Scientist: The target is the chemotaxis-related protein WspB from Acetobacteraceae: MLFLLFRLGEDRYAIEAGRIGEVLPMVRIKALPGAPRGVAGLIDHRGAPVPVIDLSALAQGRPAASRLSTRIVLLRDGTPDGTPRWLGLILEHATETLRCEPGDFVDPGVGGGEAPLLGPVRPDPDGMIQWIDPRALLSAEVKDLLFQQAAEAG

The starting design is a 64-residue minibinder: MSEKEKLLEEMDKAAEEGDYEAAGEVMQRLIEKFNIPVESDDEGFLARLAVYNAVEKFLEEEEQ

This is the structural model for those sequences.
């Protein structure tokens, strides 16, 4: 199975590459006034507005660094209601892929409270890698916004 | 101003305007002008990832 690796702070994470449709360089994103924390705004992708979520803002309370290693990743099925649409994620250090077996990731043994990033972990020479579903990182407010945007577009 | 610096300014301008296609085109021109090796025969987003990584590595080596 192929994964795209990224960072939140100093910690390393993986998302399934099979969910990814596009990887874009980091560019300025049109802000949505009043949007909840983590919503960076919208981009125009192939003539359609795509909402973009900043995972560093959600998990770390600060925007992703504007570096060459920061990428915008477009997920094919990123809406909460299962409707096939693009969802953009700003991911720091989104440069490396990892091919391994899903079974190489193991249960970390403890939940650590309400952390939304809990998932199985894989040992690595450069630090543990945690497999996450990026949709699990979305707050209720962000999910409500994404549902509302879909209804208005429909 | 060097050709590299001019292309970097064009990339920054494209990024500031939200034009990711133009930013990607500047990266392609950097690869061609400076013969940056791109290690990939992948397709789709993996090919684009390889381009981004190659340009990042090139610029990091220039700073060292």
């Amino acid at each position: 199975m192929l994964f795209l690796l990224f960072r939140l702070g100093e910690d390393r994470y993986a998302i399934e590459a099979g969910r990814i449709g596009e990887v874009l360089p980091m560019v300025r994103i049109k802000a949505l006034p009043g949007a909840p924390r983590g919503v960076a705004g919208l981009i125009d992708h192939r003539g359609a507005p795509v909402p973009v979520i900043d995972l560093s803002a959600l998990a770390q309370g600060r925007p992703a660094a504007s570096r060459l290693s920061t990428r915008i990743v477009l997920l094919r099925d990123g809406t909460p209601d299962g409707t096939p649409r693009w969802l953009g994620l700003i991911l720091e250090h989104a440069t490396e892929t990892l091919r391994c077996e899903p079974g190489d990731f193991v249960d970390p043994g403890v939940g650590g409270g309400e952390a939304p990033l809990l998932g199985p972990v894989r040992p690595d020479p450069d630090g543990m890698i945690q497999w996450i579903d990026p949709r699990a990182l979305l707050s209720a407010e962000v999910k409500d916004l994404l549902f509302q945007q879909a209804a208005e577009a429909g | 101003m060097s050709e590299k610096e001019k292309l970097l300014e064009e990339m920054d301008k494209a990024a500031e305007e939200g034009d990711y296609e133009a930013a990607g085109e500047v990266m392609q021109r950097l690869i061609e002008k400076f013969n940056i090796p791109v290690e990939s025969d992948d397709e789709g987003f993996l090919a684009r990832l390889a381009v981004y990584n190659a340009v990042e590595k090139f610029l990091e080596e220039e700073e060292q």

Where do they meet?

Colleague: The binder's third helix lies across the target's strands, with Phe45 and Tyr52 around target Val23, and Asn53 and Glu56 reaching target Arg71. The first two helices meet the target's Pro25 to Arg28 loop through Ala15, Glu16 and Tyr20. All structures and binding outcomes here are computed, not measured.

Scientist: What does Ala23→Val do in the binder's second helix?

Colleague: Predicted binding is stronger. Alanine only grazes target Pro25, whereas valine rests against its ring. The extra methyl groups probably fill a small nonpolar gap. This design becomes the baseline.

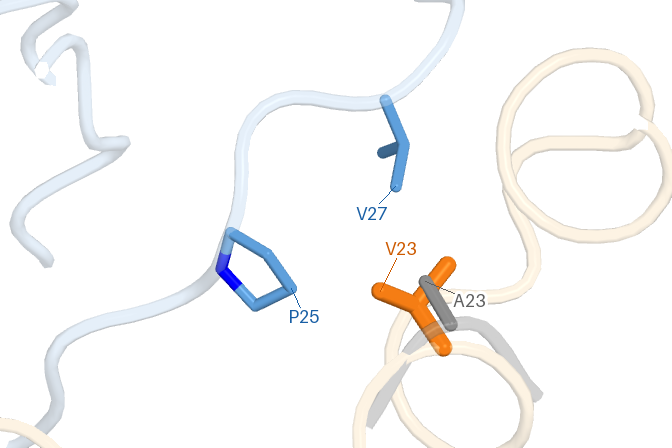
Binder Ala23→Val, with the old side chain in gray, the new one in orange, and target Pro25 and Val27 in blue. Each close-up shows one of several predicted models, with close polar atoms joined by dashes; a bond that most other predictions lack is treated as absent in the text.

Scientist: And Arg48→Tyr, in the third helix?

Colleague: The modelled interaction is about the same, so the baseline stays. Arginine forms a salt bridge with target Glu22, while tyrosine just brushes target Val23. That bridge seems to add little, as is common when water competes for the charges.

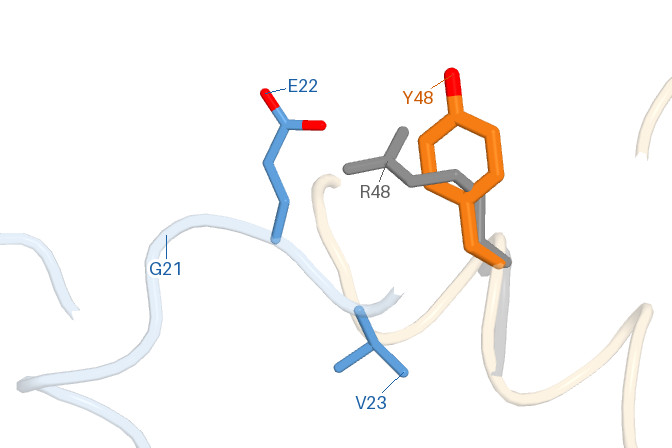
Binder Arg48→Tyr beside target Gly21, Glu22 and Val23.

Scientist: What about Gly18→Met/Leu49→Trp/Tyr52→Trp, in the first loop and third helix?

Colleague: It underperforms the baseline in silico and is dropped. Met18 reaches target Arg28 and Lys30, and Trp49 spreads beyond target Thr95 to Leu4, Val23 and nearby residues, hydrogen bonding to the Ala94 backbone. But Trp52 lacks tyrosine's hydrogen bond to the target's Val23 backbone, and binder Phe45 loses target Ala17. Those losses may outweigh the added surface, though no single mutation can be blamed.

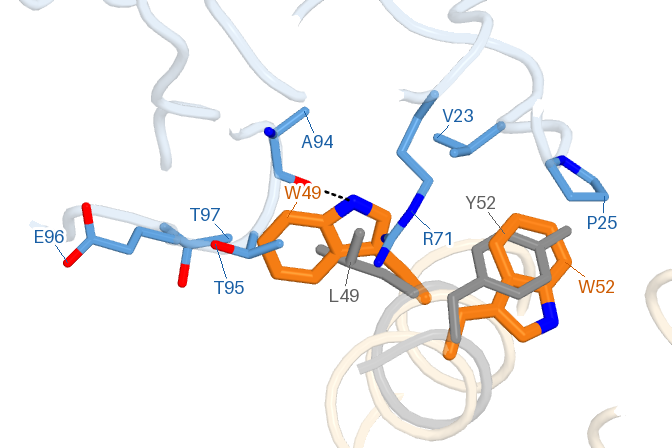
Binder Leu49→Trp/Tyr52→Trp with target Val23, Pro25, Arg71 and Ala94 to Thr97.

Scientist: How does Ala15→Val/Glu16→Asp/Asn53→Leu fare, in the first and third helices?

Colleague: Predicted binding is far weaker, so none is kept. Val15 preserves alanine's contacts, but the shorter Asp16 loses the salt bridge to target Arg28. Leucine cannot make Asn53's hydrogen bonds to target Arg71 and the Thr95 backbone, and binder Leu49 also leaves Thr95. Losing the amide is a plausible cause, though it is not isolated.

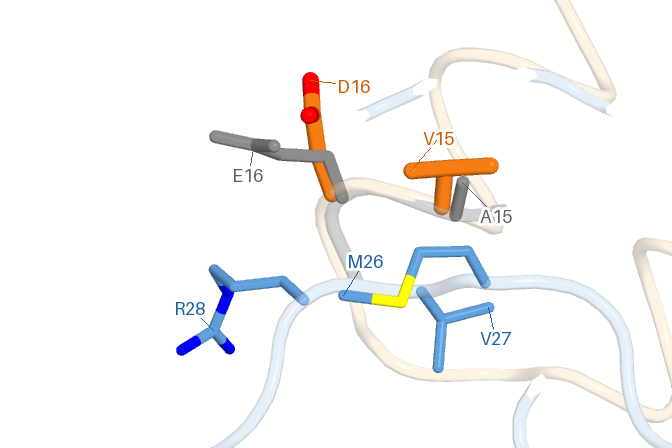
Binder Ala15→Val/Glu16→Asp beside target Met26, Val27 and Arg28.

Scientist: What happens with Glu21→Gly in the second helix?

Colleague: The prediction is essentially unchanged, and Glu21 stays. Neither residue has a lasting contact with the target. Glycine tends to loosen helices, but no cost shows here.

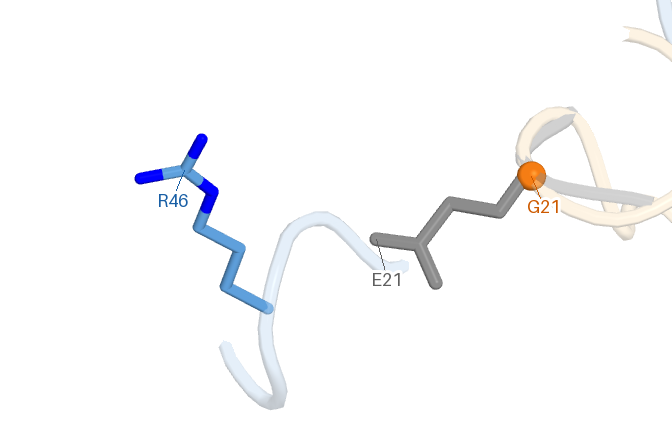
Binder Glu21→Gly with target Arg46.

Scientist: And Leu46→Trp in the third helix?

Colleague: That is expected to hurt, so leucine remains. Leucine sits against target Leu2. Tryptophan also reaches target Leu4, Ala17 and Thr97, but binder Phe45 again loses Ala17. The large ring may crowd its neighbor, so touching more of the target need not mean fitting better.

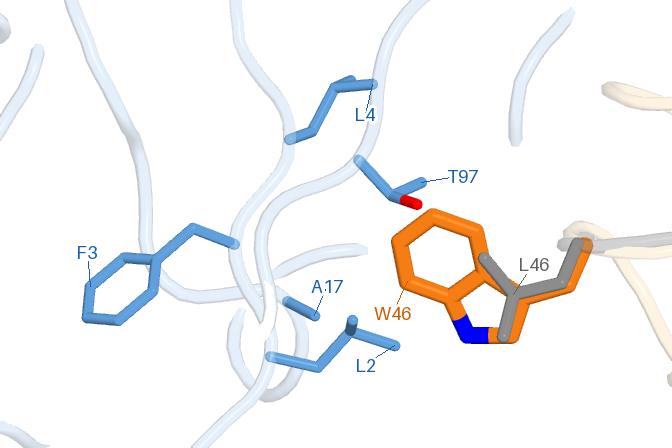
Binder Leu46→Trp among target Leu2, Leu4, Ala17 and Thr97.

Scientist: What does Glu16→Thr do in the first helix?

Colleague: It performs like the baseline in silico and is not adopted. Threonine gives up the salt bridge and hardly reaches target Arg28. The bridge therefore looks dispensable, making it a less likely cause of the large loss in the design containing Asp16.

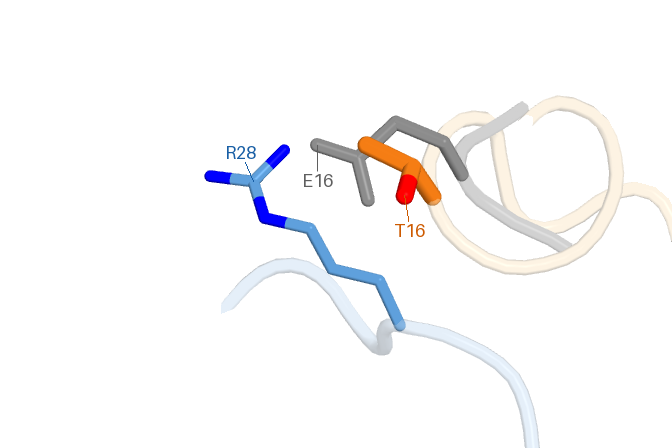
Binder Glu16→Thr beside target Arg28.

Scientist: How about Asp19→Leu, in the loop between the first two helices?

Colleague: The modelled interaction gets much weaker, and Asp19 is retained. Aspartate only skims target Val27, and the mutant cannot be placed reliably on the target, so contacts don't explain this. Aspartate often caps the start of a helix, and here it might help position binder Tyr20, but that is conjecture.

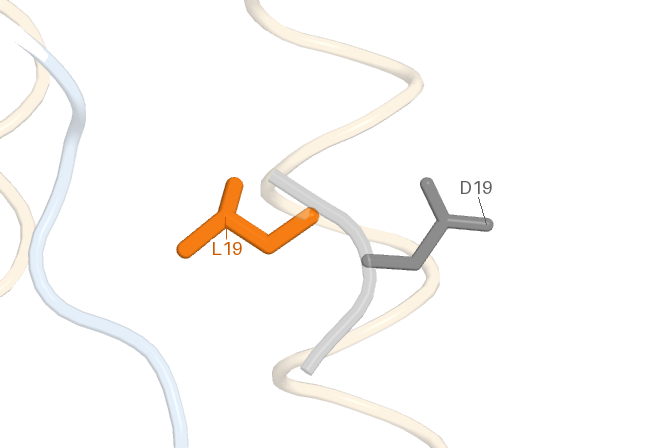
Binder Asp19→Leu, with the variant laid onto the earlier design's pose.

Scientist: What comes of Glu56→Thr in the third helix?

Colleague: Predicted binding holds level, and the baseline stands. Glutamate lies against target Leu68 and Ser69 and forms a salt bridge with Arg71. Threonine hydrogen bonds to Arg71 and the Leu68 backbone, which may compensate. Binder Leu49 loses target Thr95 without an evident penalty.

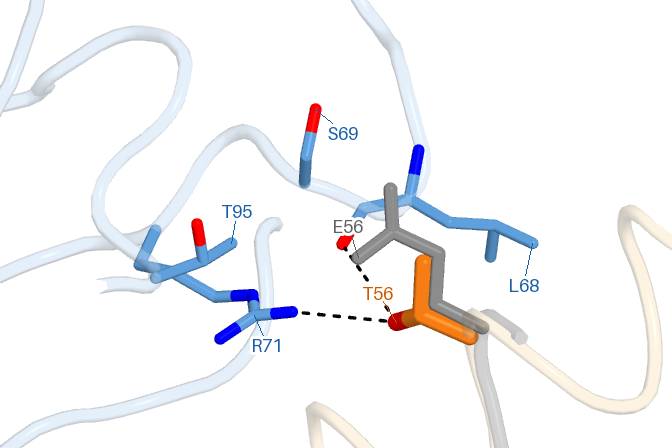
Binder Glu56→Thr with target Leu68, Ser69, Arg71 and Thr95.

Scientist: What if the charge is reversed with Glu16→Arg?

Colleague: There is no clear predicted change, so it is not kept. A backbone hydrogen bond to target Arg28 takes the salt bridge's place. Even a like charge is tolerated, perhaps because these flexible side chains can point apart.

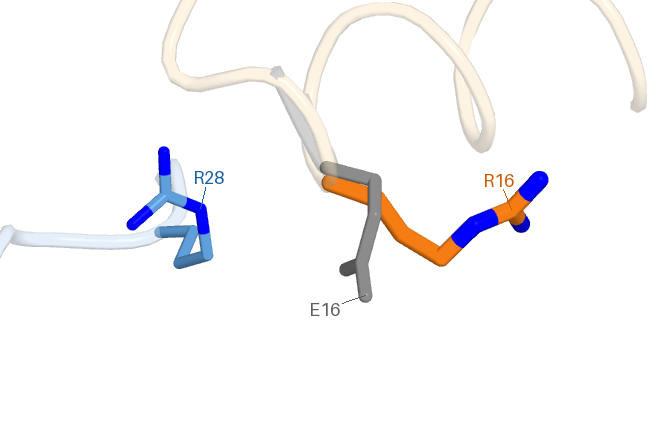
Binder Glu16→Arg next to target Arg28.

Scientist: And an aromatic ring there, Glu16→Trp?

Colleague: Again the modelled interaction is about equal, and Glu16 stays. Tryptophan leans on target Arg28 and has a backbone hydrogen bond to it. Aromatic rings can pair well with arginine, but this position seems largely indifferent to its side chain.

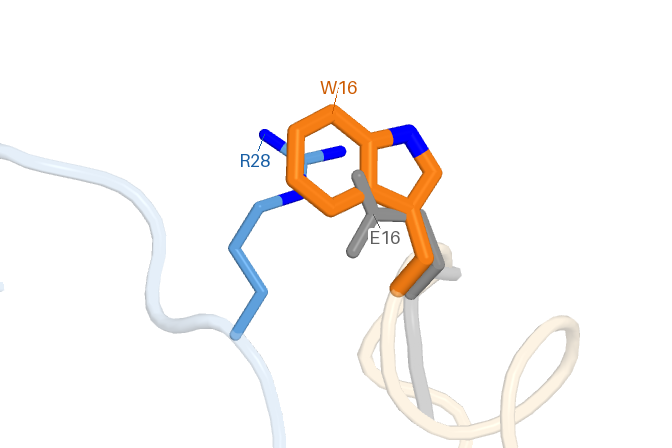
Binder Glu16→Trp next to target Arg28.

Scientist: What about Glu25→Arg/Phe45→Trp/Arg48→Asp, across the second and third helices?

Colleague: It outperforms the baseline in silico, and all three mutations join Val23 in the new baseline. Trp45 keeps phenylalanine's contacts with target Ala17, Ile20, Glu22 and Val23, adds Leu4 and Thr97, and hydrogen bonds to the Ile20 backbone. Binder position 25 stays off the target, while Asp48 gives up the bridge to target Glu22. Tryptophan, with its broader ring and NH donor, is the likeliest contributor, although no design tests it alone.

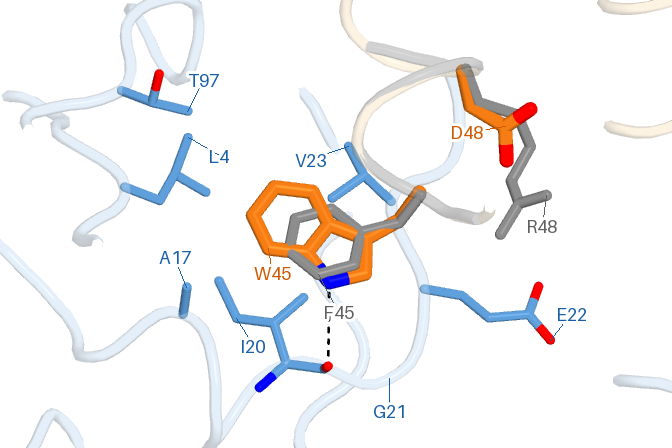
Binder Phe45→Trp/Arg48→Asp with target Leu4, Ala17, Ile20 to Val23, and Thr97.

Scientist: How does Leu8→Val/Glu21→Leu/Arg29→Lys compare, in the first two helices?

Colleague: Predicted binding is similar, and the baseline is unchanged. None of these positions engages the target consistently, before or after, which probably explains the indifference.

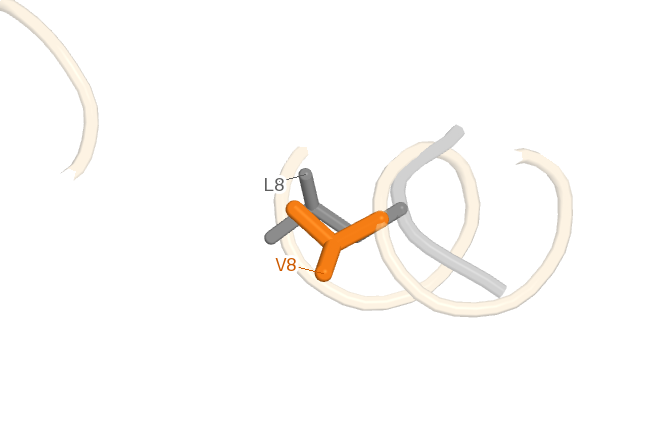
Close-up of binder Leu8→Val.

Scientist: And Tyr20→Ile/Trp45→Tyr/Asn53→Gln, in the second and third helices?

Colleague: That is expected to hurt badly, and it is discarded. Ile20 keeps the nonpolar contacts but loses the hydrogen bond to target His45. Tyr45 lets go of target Leu4 and Thr97 and bonds to the backbone of Ala17 instead of Ile20. The longer Gln53 still bonds to target Thr95 but misses Arg71, and binder Leu49 slips off Thr95. The effects can't be separated, though the design containing Leu53 also lacks that Arg71 bond.

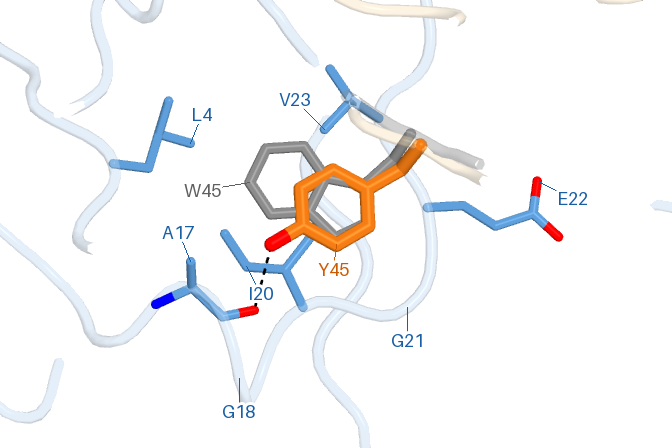
Binder Trp45→Tyr among target Leu4, Ala17 and Ile20 to Val23.

Scientist: What does Lys33→Arg do in the second helix?

Colleague: It is neutral in silico, so Lys33 stays. The positive charge is conserved, and neither side chain settles against the target.

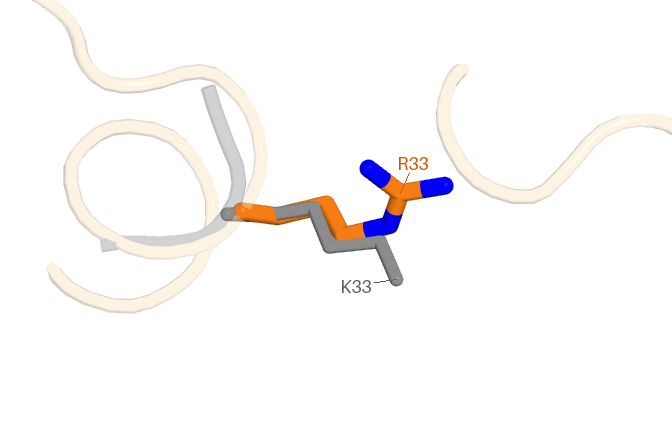
Close-up of binder Lys33→Arg.

Scientist: And Glu39→Pro, in the loop before the third helix?

Colleague: The modelled interaction holds steady, and the mutation is left out. Both residues lie outside the interface. Proline can stiffen a loop, but no benefit appears here.

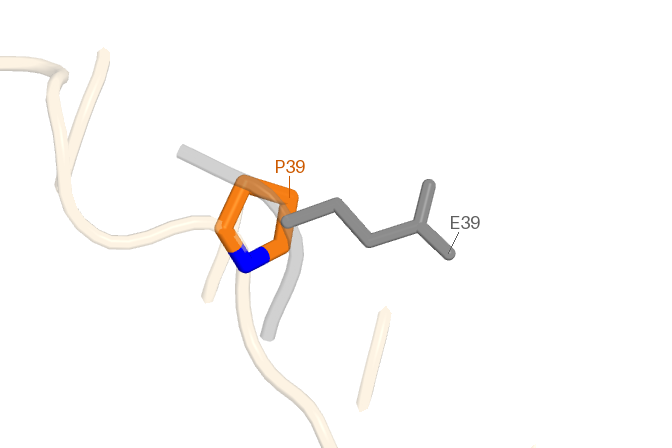
Close-up of binder Glu39→Pro.

Scientist: What about Glu9→Ala in the first helix?

Colleague: Predicted binding is much the same, so Glu9 remains. Alanine suits a helix, but like the glutamate it has no persistent partner on the target.

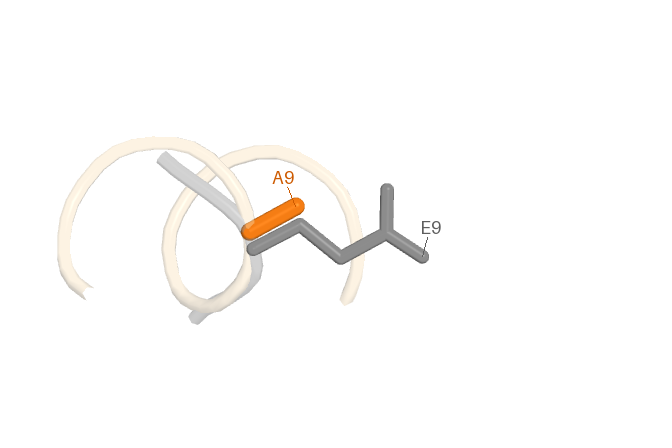
Close-up of binder Glu9→Ala.

Scientist: Which design comes out best overall?

Colleague: The one carrying Ala23→Val/Glu25→Arg/Phe45→Trp/Arg48→Asp, with a confidently modelled interface and stronger predicted binding than the start: MSEKEKLLEEMDKAAEEGDYEAVGRVMQRLIEKFNIPVESDDEGWLADLAVYNAVEKFLEEEEQ

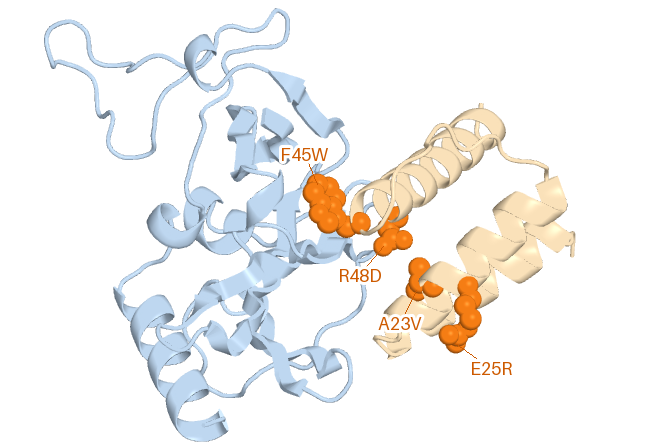
The final complex, with the target pale blue, the binder pale orange, and side chains that differ from the start as orange spheres.

Scientist: So what does this target want from a binder?

Colleague: The predictions favor snug nonpolar contacts combined with hydrogen bonds to the target's backbone. That means valine at binder position 23 against target Pro25, and probably tryptophan at 45, spanning target Leu4 and Val23 while bonding to Ile20. They also favor keeping binder Tyr20, Tyr52 and Asn53, whose hydrogen bonds reach target His45, Val23, and both Arg71 and Thr95, respectively, though that evidence comes from combined mutations. Binder Ala15, Leu46, Leu49 and Leu59 supply the surrounding nonpolar contacts, and either glutamate or threonine at 56 can partner target Arg71.

The salt bridges from binder positions 16 and 48 appear optional. The things to avoid are leucine in place of Asp19, tryptophan at 46, and probably any added bulk in the third helix that disturbs position 45 or costs those hydrogen bonds.